A phenylalanine sits in a loop of this bacterial STAS domain-containing protein, offering a broad, greasy ring to anything that comes near. A second phenylalanine follows it, and close by lie a methionine, a cysteine and a pair of serines. The binder aimed at this patch is a nanobody.

The target: MSFKLENHENAKVVTVTESIFFDAVQDFDSAVQQAEEAGAKTVIIDLAGVEMICSSAITTIVKHHMSLQKSGNKLVIAGCNESVMKIMQLLGLNKLMTFADDLPAALKL

The starting nanobody: QVQLQESGGGLVQAGGSLRLSCAASGNISILDIMGWYRQAPGKEREFVAAIGAFDKTKYADSVKGRFTISRDNAKNTVYLQMNSLKPEDTAVYYCASELNGYWGQGTQVTVSS

The predicted pose of the binder on its target:
């Protein structure tokens, strides 16, 4: 599967192992939903393996950000490459969500 | 609402080249990922190449260095230049757009030895 769910002490990590295209966005949404439902205070989406991101995946990330925020919980996006980060900045998402350079950095938040 | 039309397939000798085109009936936005997939008889559909925002590209390992994806936004068209073709590249090639969940009908590429 393109997604890996891991427990860390105070966080659930969703690792994306390949770029998300339209046929995998629903599975991505389900993986993040599982992390959210596990009750973790912090959900981390690790995008280090992602070379490009589609608009559907970005919409999914924003949806889960809003849901976690309503619950008093936190979403951290880790490991965006230059291209992915430019898209996030173009959409203003760098001001709305928390980004970390990599998974170790995200785990310290 | 978006329709994708592939063209440019055919029969070619090993070592030869083909250029596939995918014309879209709607706008291809900067956020769209357009791609090519292929399916050989008896195999699952597999990823070939994609082009996304800022013309970022990604290729399957089996085609790196031989295939080049590009697009012309003025013509709403995505291209796949296929060089150094091998019999293993024989498949139906499908154009796809992530935004609309649409596939083209496919174009047959047959590479003879």
């Amino acid at each position: 599967m393109s997604f890996k769910l891991e427990n860390h002490e105070n966080a659930k990590v969703v690792t994306v192992t390949e770029s998300i295209f339209f046929d995998a966005v629903q599975d991505f949404d389900s993986a993040v939903q599982q992390a959210e439902e596990a009750g973790a205070k912090t959900v981390i989406i690790d995008l280090a393996g992602v070379e490009m991101i589609c608009s559907s995946a970005i919409t999914t990330i924003v949806k889960h950000h809003m849901s976690l925020q309503k619950s008093g919980n936190k979403l951290v996006i880790a490991g965006c490459n230059e291209s992915v980060m430019k898209i996030m900045q173009l959409l203003g998402l760098n001001k709305l969500m928390t980004f970390a350079d990599d998974l170790p950095a995200a785990l310290k938040l | 609402q978006v329709q994708l039309q592939e063209s440019g397939g055919g029969l070619v000798q090993a070592g030869g080249s083909l250029r596939l085109s995918c014309a879209a009936s709607g706008n291809i936005s900067i956020l769209d990922i357009m791609g090519w997939y292929r399916q050989a008889p008896g195999k699952e559909r597999e990823f070939v190449a994609a082009i996304g925002a800022f013309d970022k590209t990604k290729y399957a390992d089996s085609v790196k260095g031989r295939f080049t994806i590009s697009r012309d936004n003025a013509k709403n068209t995505v291209y796949l230049q296929m060089n150094s073709l091998k019999p293993e590249d024989t498949a139906v090639y499908y154009c796809a757009s992530e935004l609309n969940g649409y596939w083209g009908q496919g174009t047959q590429v047959t590479v003879s030895s």

Every structure and outcome here is a computed prediction, with no affinity measurement behind it. Residues are numbered straight along each chain, without an antibody numbering scheme.

That loop residue is the target's Phe21, and the nanobody starts with Ile33, Phe47 and Lys58 against it. CDR1 and CDR2 also reach a helical stretch around the target's Ile87, while Glu98 in CDR3 hydrogen bonds to the target's Ser55 and Ser56. Each trial mutates the incumbent, the best design so far, and is judged against it.

Is valine in place of Ser97, a CDR3 residue that only grazes the target's Phe22, bad news for binding? No, the predicted news is neutral, and the starting design stays. Valine grazes the same ring, and the binder's Asp32 picks up a hydrogen bond to the target's Ser55. A greasier side chain probably has little to offer from so far out.

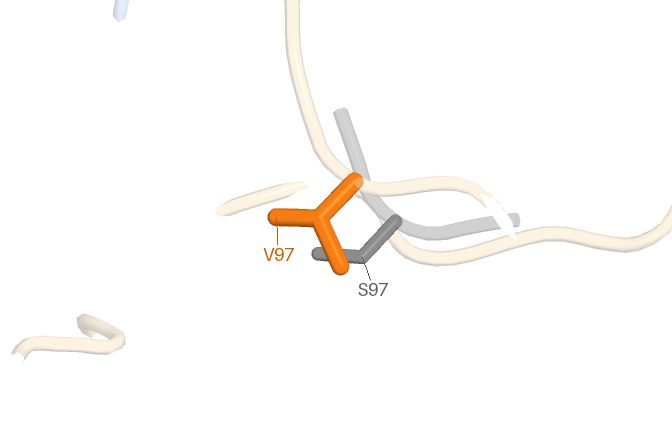
Valine in place of Ser97, with no target residue near enough to draw; close-ups show old side chains in gray, new ones in orange and target residues in blue. In every panel, a dashed line is a polar contact in that particular model; a bond that most other predictions lack is treated as absent in the text.

Do lysine in place of Ile33, methionine in place of Ala50 and leucine in place of Phe54 together weaken binding? Ile33 lies against the target's Phe21, Met52 and Cys54; in CDR2, Ala50 skims the first two and Phe54 rests on the target's Lys86 and Ile87. Yes, predicted binding drops, and the variant has no reliable pose. Putting a charge among hydrophobic residues is a plausible cause, though any of the three mutations could be responsible.

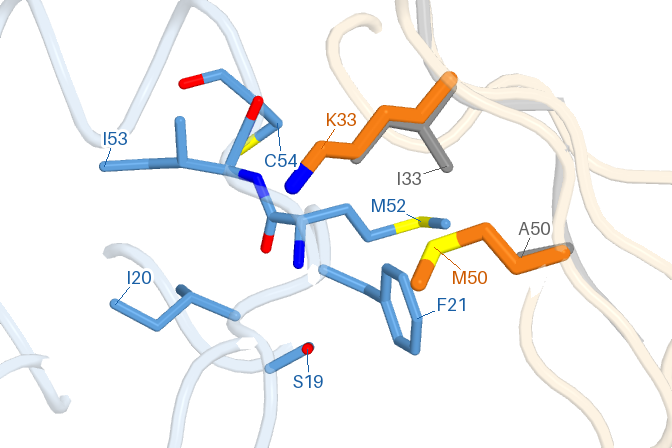
Lysine at 33 and methionine at 50, with the designs superimposed, near the target's Phe21, Met52 and Cys54.

Is arginine in place of Phe54, the ring against the target's Lys86 and Ile87, beneficial, detrimental or neutral? Detrimental, the prediction says, with no dependable placement on the target. Arginine likely gives up a good nonpolar fit while bringing a positive charge close to a lysine.

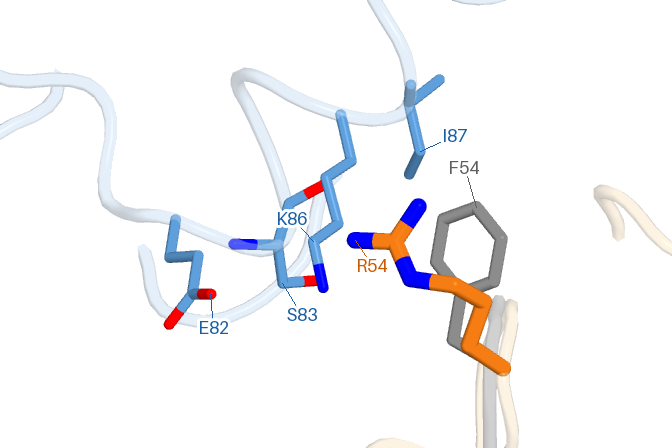
Arginine in place of Phe54, with the designs superimposed, near the target's Lys86 and Ile87.

Is a variant with proline in place of Gly52, a CDR2 residue in faint contact with the target's Met52, predicted to bind more strongly? No, it appears to bind more weakly, and its position is uncertain. Proline restricts the backbone and adds bulk, and this loop may tolerate neither.

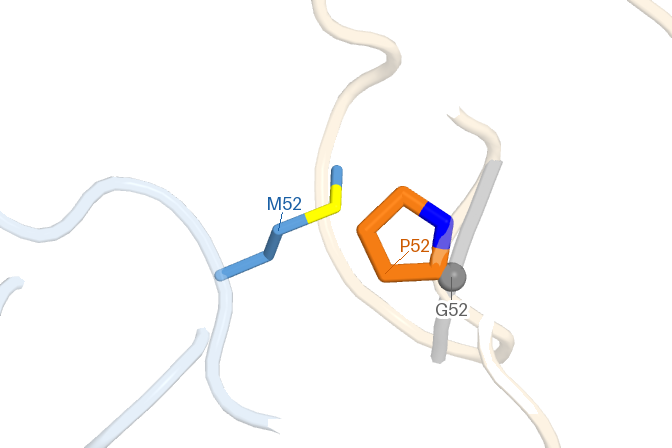
Proline in place of Gly52, with the designs superimposed, beside the target's Met52.

Does serine in place of that same Gly52, at the edge of the target's Met52, spell trouble? Yes, binding is predicted to suffer, again without a convincing pose. Since even a small side chain fares badly, the position may need glycine's backbone freedom or simply the space it leaves.

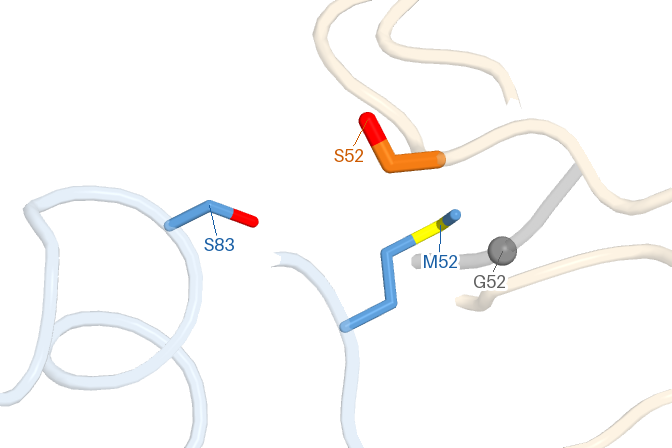
Serine in place of Gly52, with the target's Met52 and Ser83.

Does threonine in place of Ser97, on the fringe of the target's Phe22, weaken binding? No, modelled binding looks unaffected, and the incumbent stays. Threonine keeps the light touch, while the binder's Glu98 trades a hydrogen bond with the target's Ser56 for one with the backbone of Ser55. Position 97 seems indifferent to these small side chains.

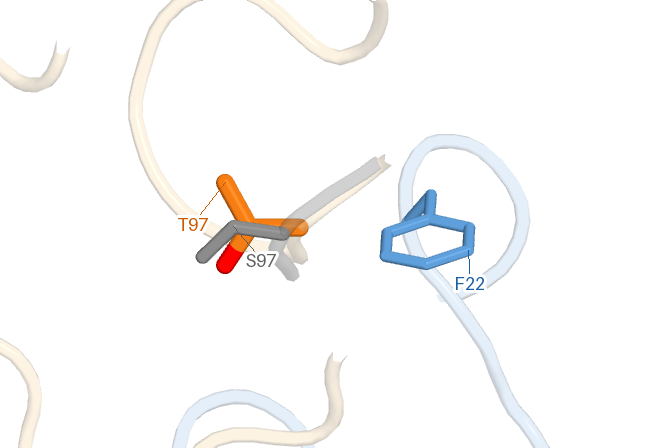
Threonine in place of Ser97, beside the target's Phe22.

Would tyrosine in place of Leu31, arginine in place of Ile33 and arginine in place of Lys56 help, hurt or change nothing? Leu31 meets the target's Ser55, Ile87 and Leu91, Ile33 covers its Phe21, Met52 and Cys54, and Lys56 lies along its Glu51 and Met52. They hurt predicted binding and leave no trustworthy pose. A positive charge at 33 is again a suspect, but again it has company.

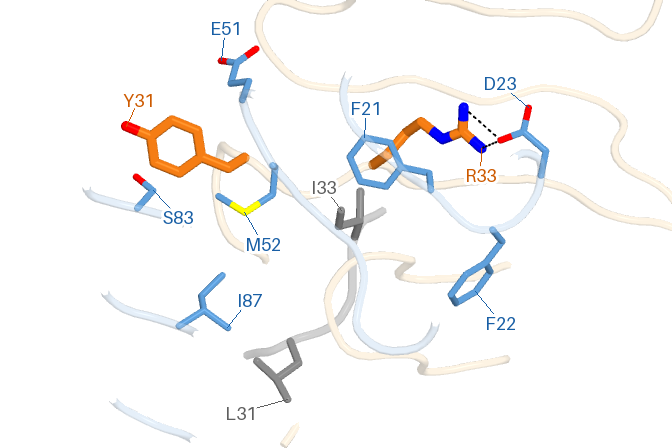
Arginine at 33 and tyrosine at 31, with target residues including Phe21, Met52 and Ile87.

Is the nanobody expected to bind more tightly with serine in place of Lys56, which runs alongside the target's Glu51 and Met52? No, it looks weaker, and the complex cannot be placed with confidence. Lysine offers a long hydrocarbon stem for the methionine and a positive tip near the glutamate, so serine probably removes both advantages at once.

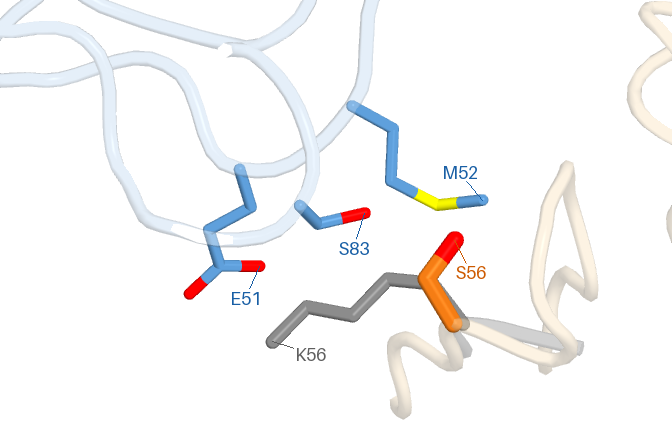
Serine in place of the binder's Lys56, with the target's Glu51 and Met52.

Is it bad news to put lysine in place of Ala96, alanine in place of Ser97 and arginine in place of Gly101? Among these CDR3 residues, Ala96 leans on the target's Phe22, Ser97 brushes it, and Gly101 has no consistent contact. No, it is good news: predicted binding rises, and all three mutations enter the new incumbent. Lys96 still leans on Phe22, Ala97 still brushes it, and Arg101 finds no lasting partner. The binder's Ile33 gains contact with that ring as Glu98 loses it. These modest shifts neither explain the gain nor single out a mutation.

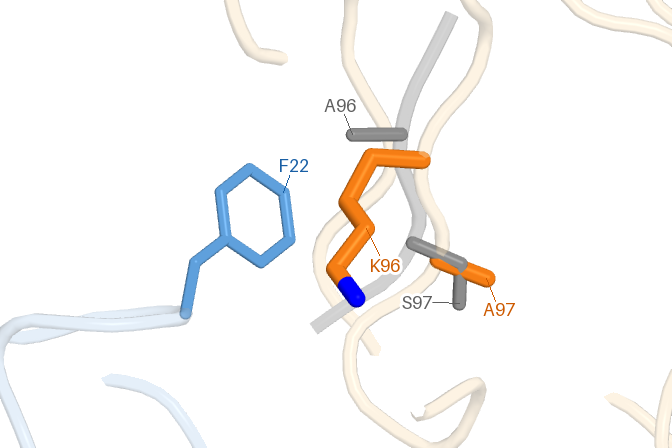
Lysine at 96 and alanine at 97, beside the target's Phe22.

Do alanine in place of Ile33, arginine in place of Gly35 and glutamate in place of Leu99 weaken binding? Ile33 now touches the target's Phe21, Phe22, Met52 and Cys54, while Gly35 in CDR1 just reaches its Phe22 and Leu99 in CDR3 just reaches its Ser56. Yes, they are predicted to, and no credible pose emerges. Shrinking a central hydrophobic residue and adding two charges nearby could each do harm.

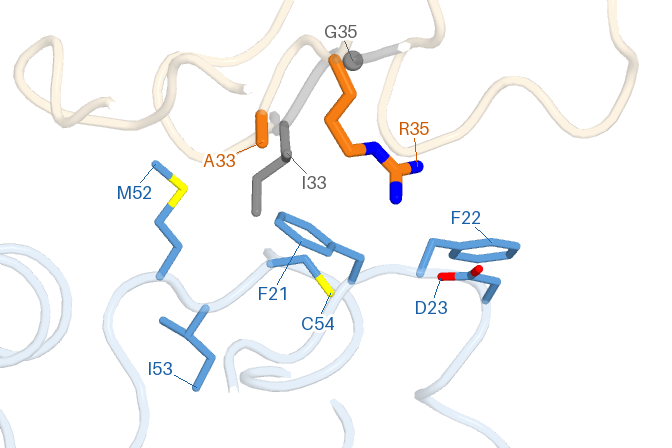
Alanine at 33 and arginine at 35, with target residues including Phe21, Phe22 and Met52.

Is tryptophan in place of Asn100, a CDR3 residue with no regular target contact, a gain, a loss or a draw? A predicted loss. The tryptophan makes no lasting contact either, although the binder's Glu98 returns to the target's Phe22. The contacts do not account for the result; perhaps the large ring disturbs the loop.

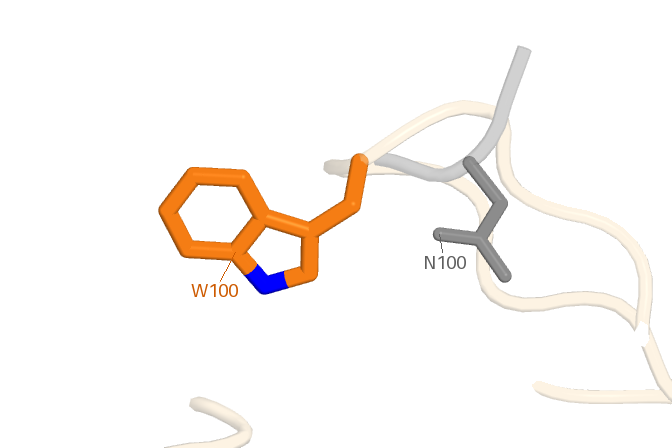
Tryptophan in place of Asn100, with no target residue near enough to draw.

Is binding predicted to strengthen with alanine in place of Lys96, serine in place of Ala97 and aspartate in place of Glu98? The first two touch the target's Phe22, Ala97 only lightly, while Glu98 sits against its Cys54 and hydrogen bonds to its Ser56. No, it appears comparable, so the incumbent stands. Positions 96 and 97 keep their contacts, Asp98 keeps Cys54 but loses the hydrogen bonds, and the binder's Ile33 gains the target's Ile53. Those bonds may be dispensable in this setting, or the mutations may offset one another.

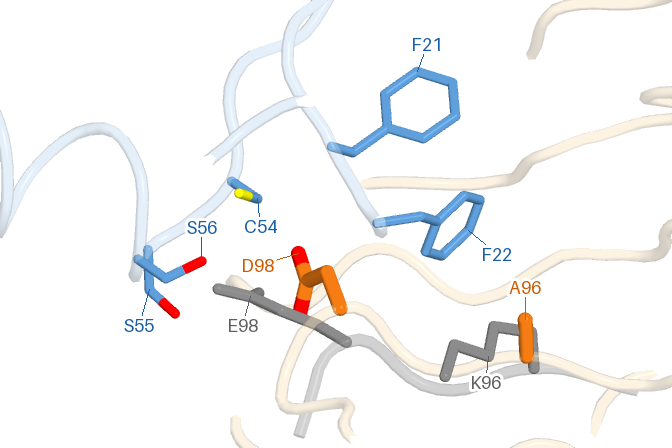
Aspartate at 98 and alanine at 96, with target residues including Phe22, Cys54 and Ser56.

Does glycine in place of Arg101, which has no stable hold on the target, cost anything? No, predicted binding improves, and this becomes the incumbent, with Lys96 and Ala97 retained. Gly101 grazes the target's Phe22, and the interface rearranges. The binder's Lys96 forms a salt bridge with the target's Asp23, Ile33 reaches Ile53, and Glu98 settles against Phe21. Meanwhile the binder's Ile33 and Tyr37 leave Phe22, and Lys58 eases off Phe21. Removing the side chain may let CDR3 sit where the salt bridge can form.

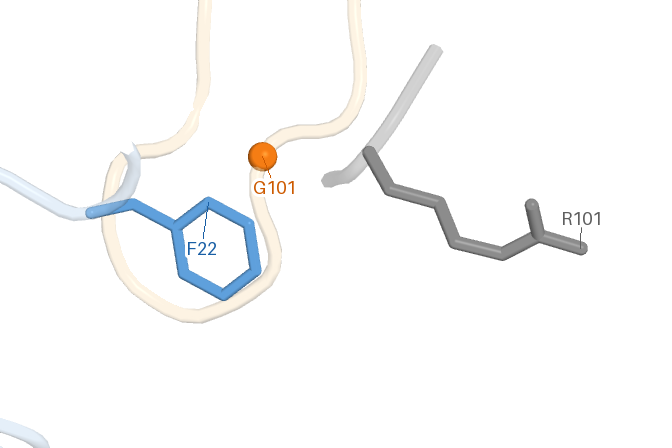
Glycine in place of Arg101, with the designs superimposed, beside the target's Phe22.

Does methionine in place of Leu99, which skims the target's Phe22, Ser55 and Ser56, weaken binding? No, the prediction is about level, and leucine stays. Met99 hydrogen bonds through its backbone to the target's Ser56, to no evident benefit. One sizeable nonpolar side chain seems to serve as well as another.

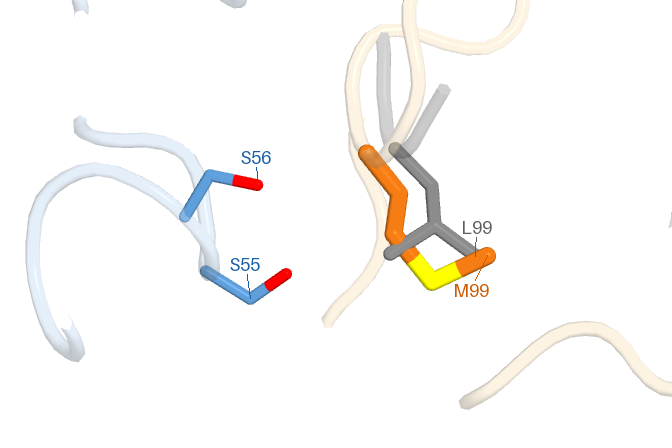
Methionine in place of Leu99, with the target's Ser55 and Ser56.

Is alanine in place of Gly101, just within reach of the target's Phe22, helpful, harmful or neutral? Harmful, by the prediction. Ala101 has no persistent contact, and the bridge from the binder's Lys96 to the target's Asp23 disappears. The binder's Ile33 loses Ile53 and Lys56 loses Met52, while Ile33, Tyr37 and Lys96 fall back onto Phe22. This resembles the arrangement with arginine, suggesting that even a methyl group at 101 gets in the way.

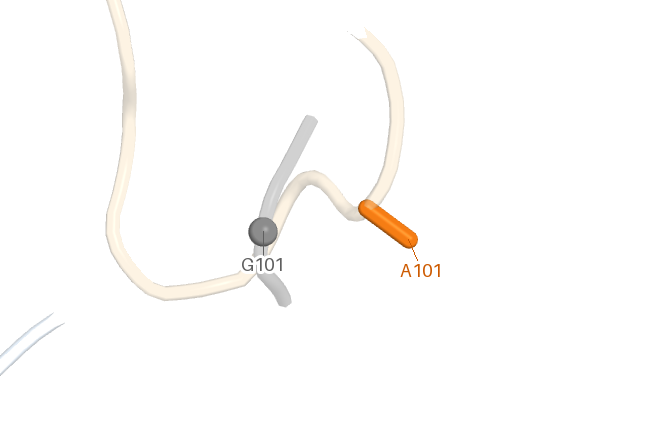
Alanine in place of Gly101, with the designs superimposed and no target residue near enough to draw.

Is a variant with glutamine in place of Lys58 predicted to bind more strongly? This CDR2 lysine now makes only glancing contact with the target's Ser19, Phe21, Glu51 and Met52. Yes, it appears stronger, and it takes over as the incumbent. Gln58 hydrogen bonds to the target's Ser19. A neutral amide with a definite partner probably suits this spot better than a loosely held charge.

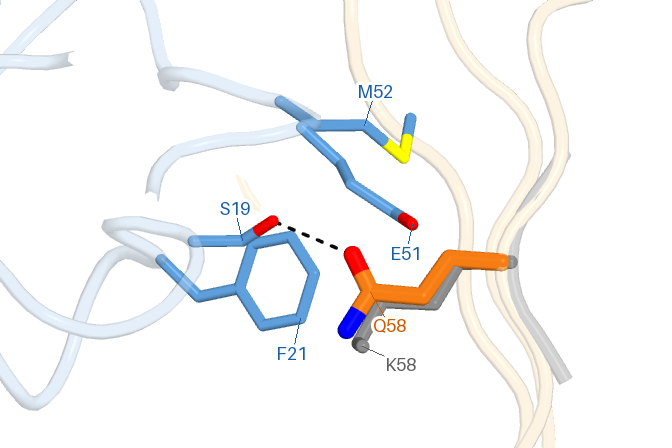
Glutamine in place of Lys58, with the target's Ser19, Phe21, Glu51 and Met52.

Is serine in place of Leu99, with its light touch on the target's Phe22, Ser55 and Ser56, bad news? Yes, predicted binding suffers badly. Ser99 has no settled contact, the binder's Leu31 loses the target's Leu90, and Glu98 loses both Phe21 and a hydrogen bond to the backbone of Phe22. The binder's Ile33, Tyr37 and Lys96 shift onto Phe22. Since methionine is tolerated, nonpolar bulk at 99 may brace the loop despite touching the target so little.

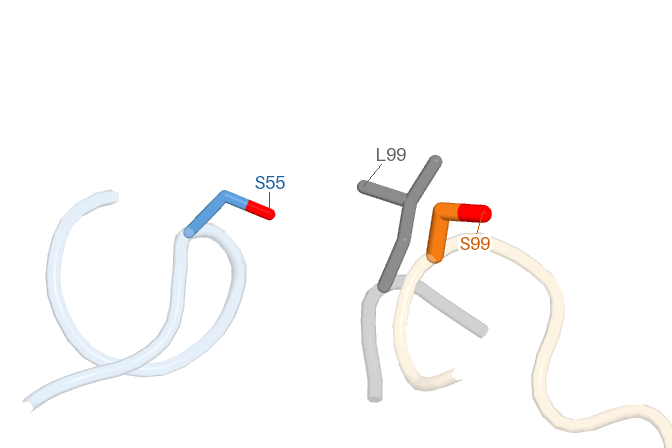
Serine in place of Leu99, near the target's Ser55.

Does aspartate in place of Glu98, which lies against the target's Phe21 and hydrogen bonds to the backbone of Phe22, weaken binding? Yes, by a large predicted margin. Yet Asp98 keeps both interactions and adds contact with Phe22 and Cys54. The binder's Ile33 and Tyr37 also gain Phe22, and Leu31 moves from the target's Leu90 to Leu91. The contacts alone do not explain the drop, though a shorter side chain may pull the interface out of position. Aspartate was tolerated earlier alongside different neighbors, so its cost seems to depend on context.

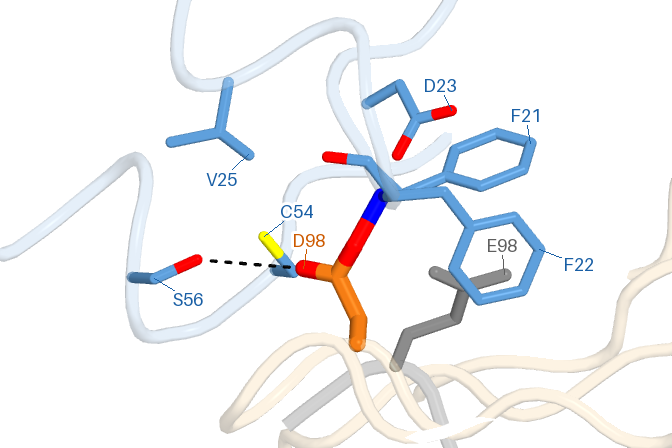
Aspartate in place of Glu98, with target residues including Phe21, Phe22 and Cys54.

The best design overall carries glutamine in place of Lys58, lysine in place of Ala96 and alanine in place of Ser97. It is predicted to bind far better than the start, with moderate confidence in its interface.

Its sequence: QVQLQESGGGLVQAGGSLRLSCAASGNISILDIMGWYRQAPGKEREFVAAIGAFDKTQYADSVKGRFTISRDNAKNTVYLQMNSLKPEDTAVYYCKAELNGYWGQGTQVTVSS

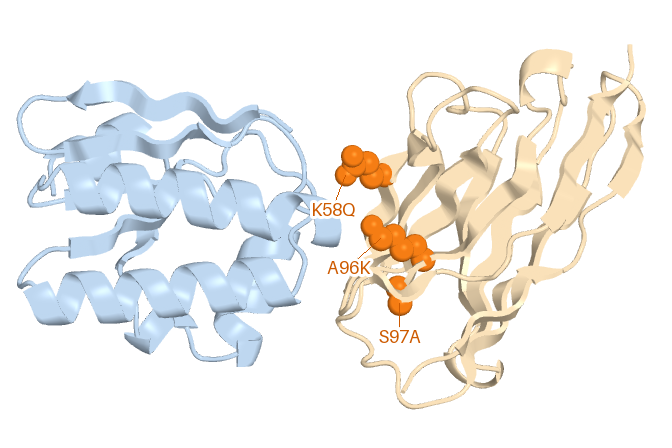
The final complex, with the target in pale blue, the binder in pale orange and the side chains that differ from the start as orange spheres.

What does this target want? The predictions favor a nonpolar center, with the binder's Ile33 covering the target's Phe21, Met52, Ile53 and Cys54, and framework Phe47 also against Phe21. Every variant that changes Ile33 fares worse, though none changes it alone. On the helical side, the binder's Leu31, Ala53 and Phe54 meet the target's Leu90, Ile87 and Lys86, respectively.

Around that center, they favor polar side chains with enough reach: lysine at 56 along the target's Glu51 and Met52, glutamine at 58 for its Ser19, lysine at 96 for its Asp23, and glutamate at 98 for the backbone of its Phe22. They also favor glycine at the binder's positions 52 and 101 and leucine or methionine at 99, while 97 accepts several small residues.

They argue against arginine at 54, tryptophan at 100, and shortening the side chains at 56, 98 or 99 in this design. Extra contact with the target's Phe22 is no goal in itself, since several variants gain it while losing predicted binding.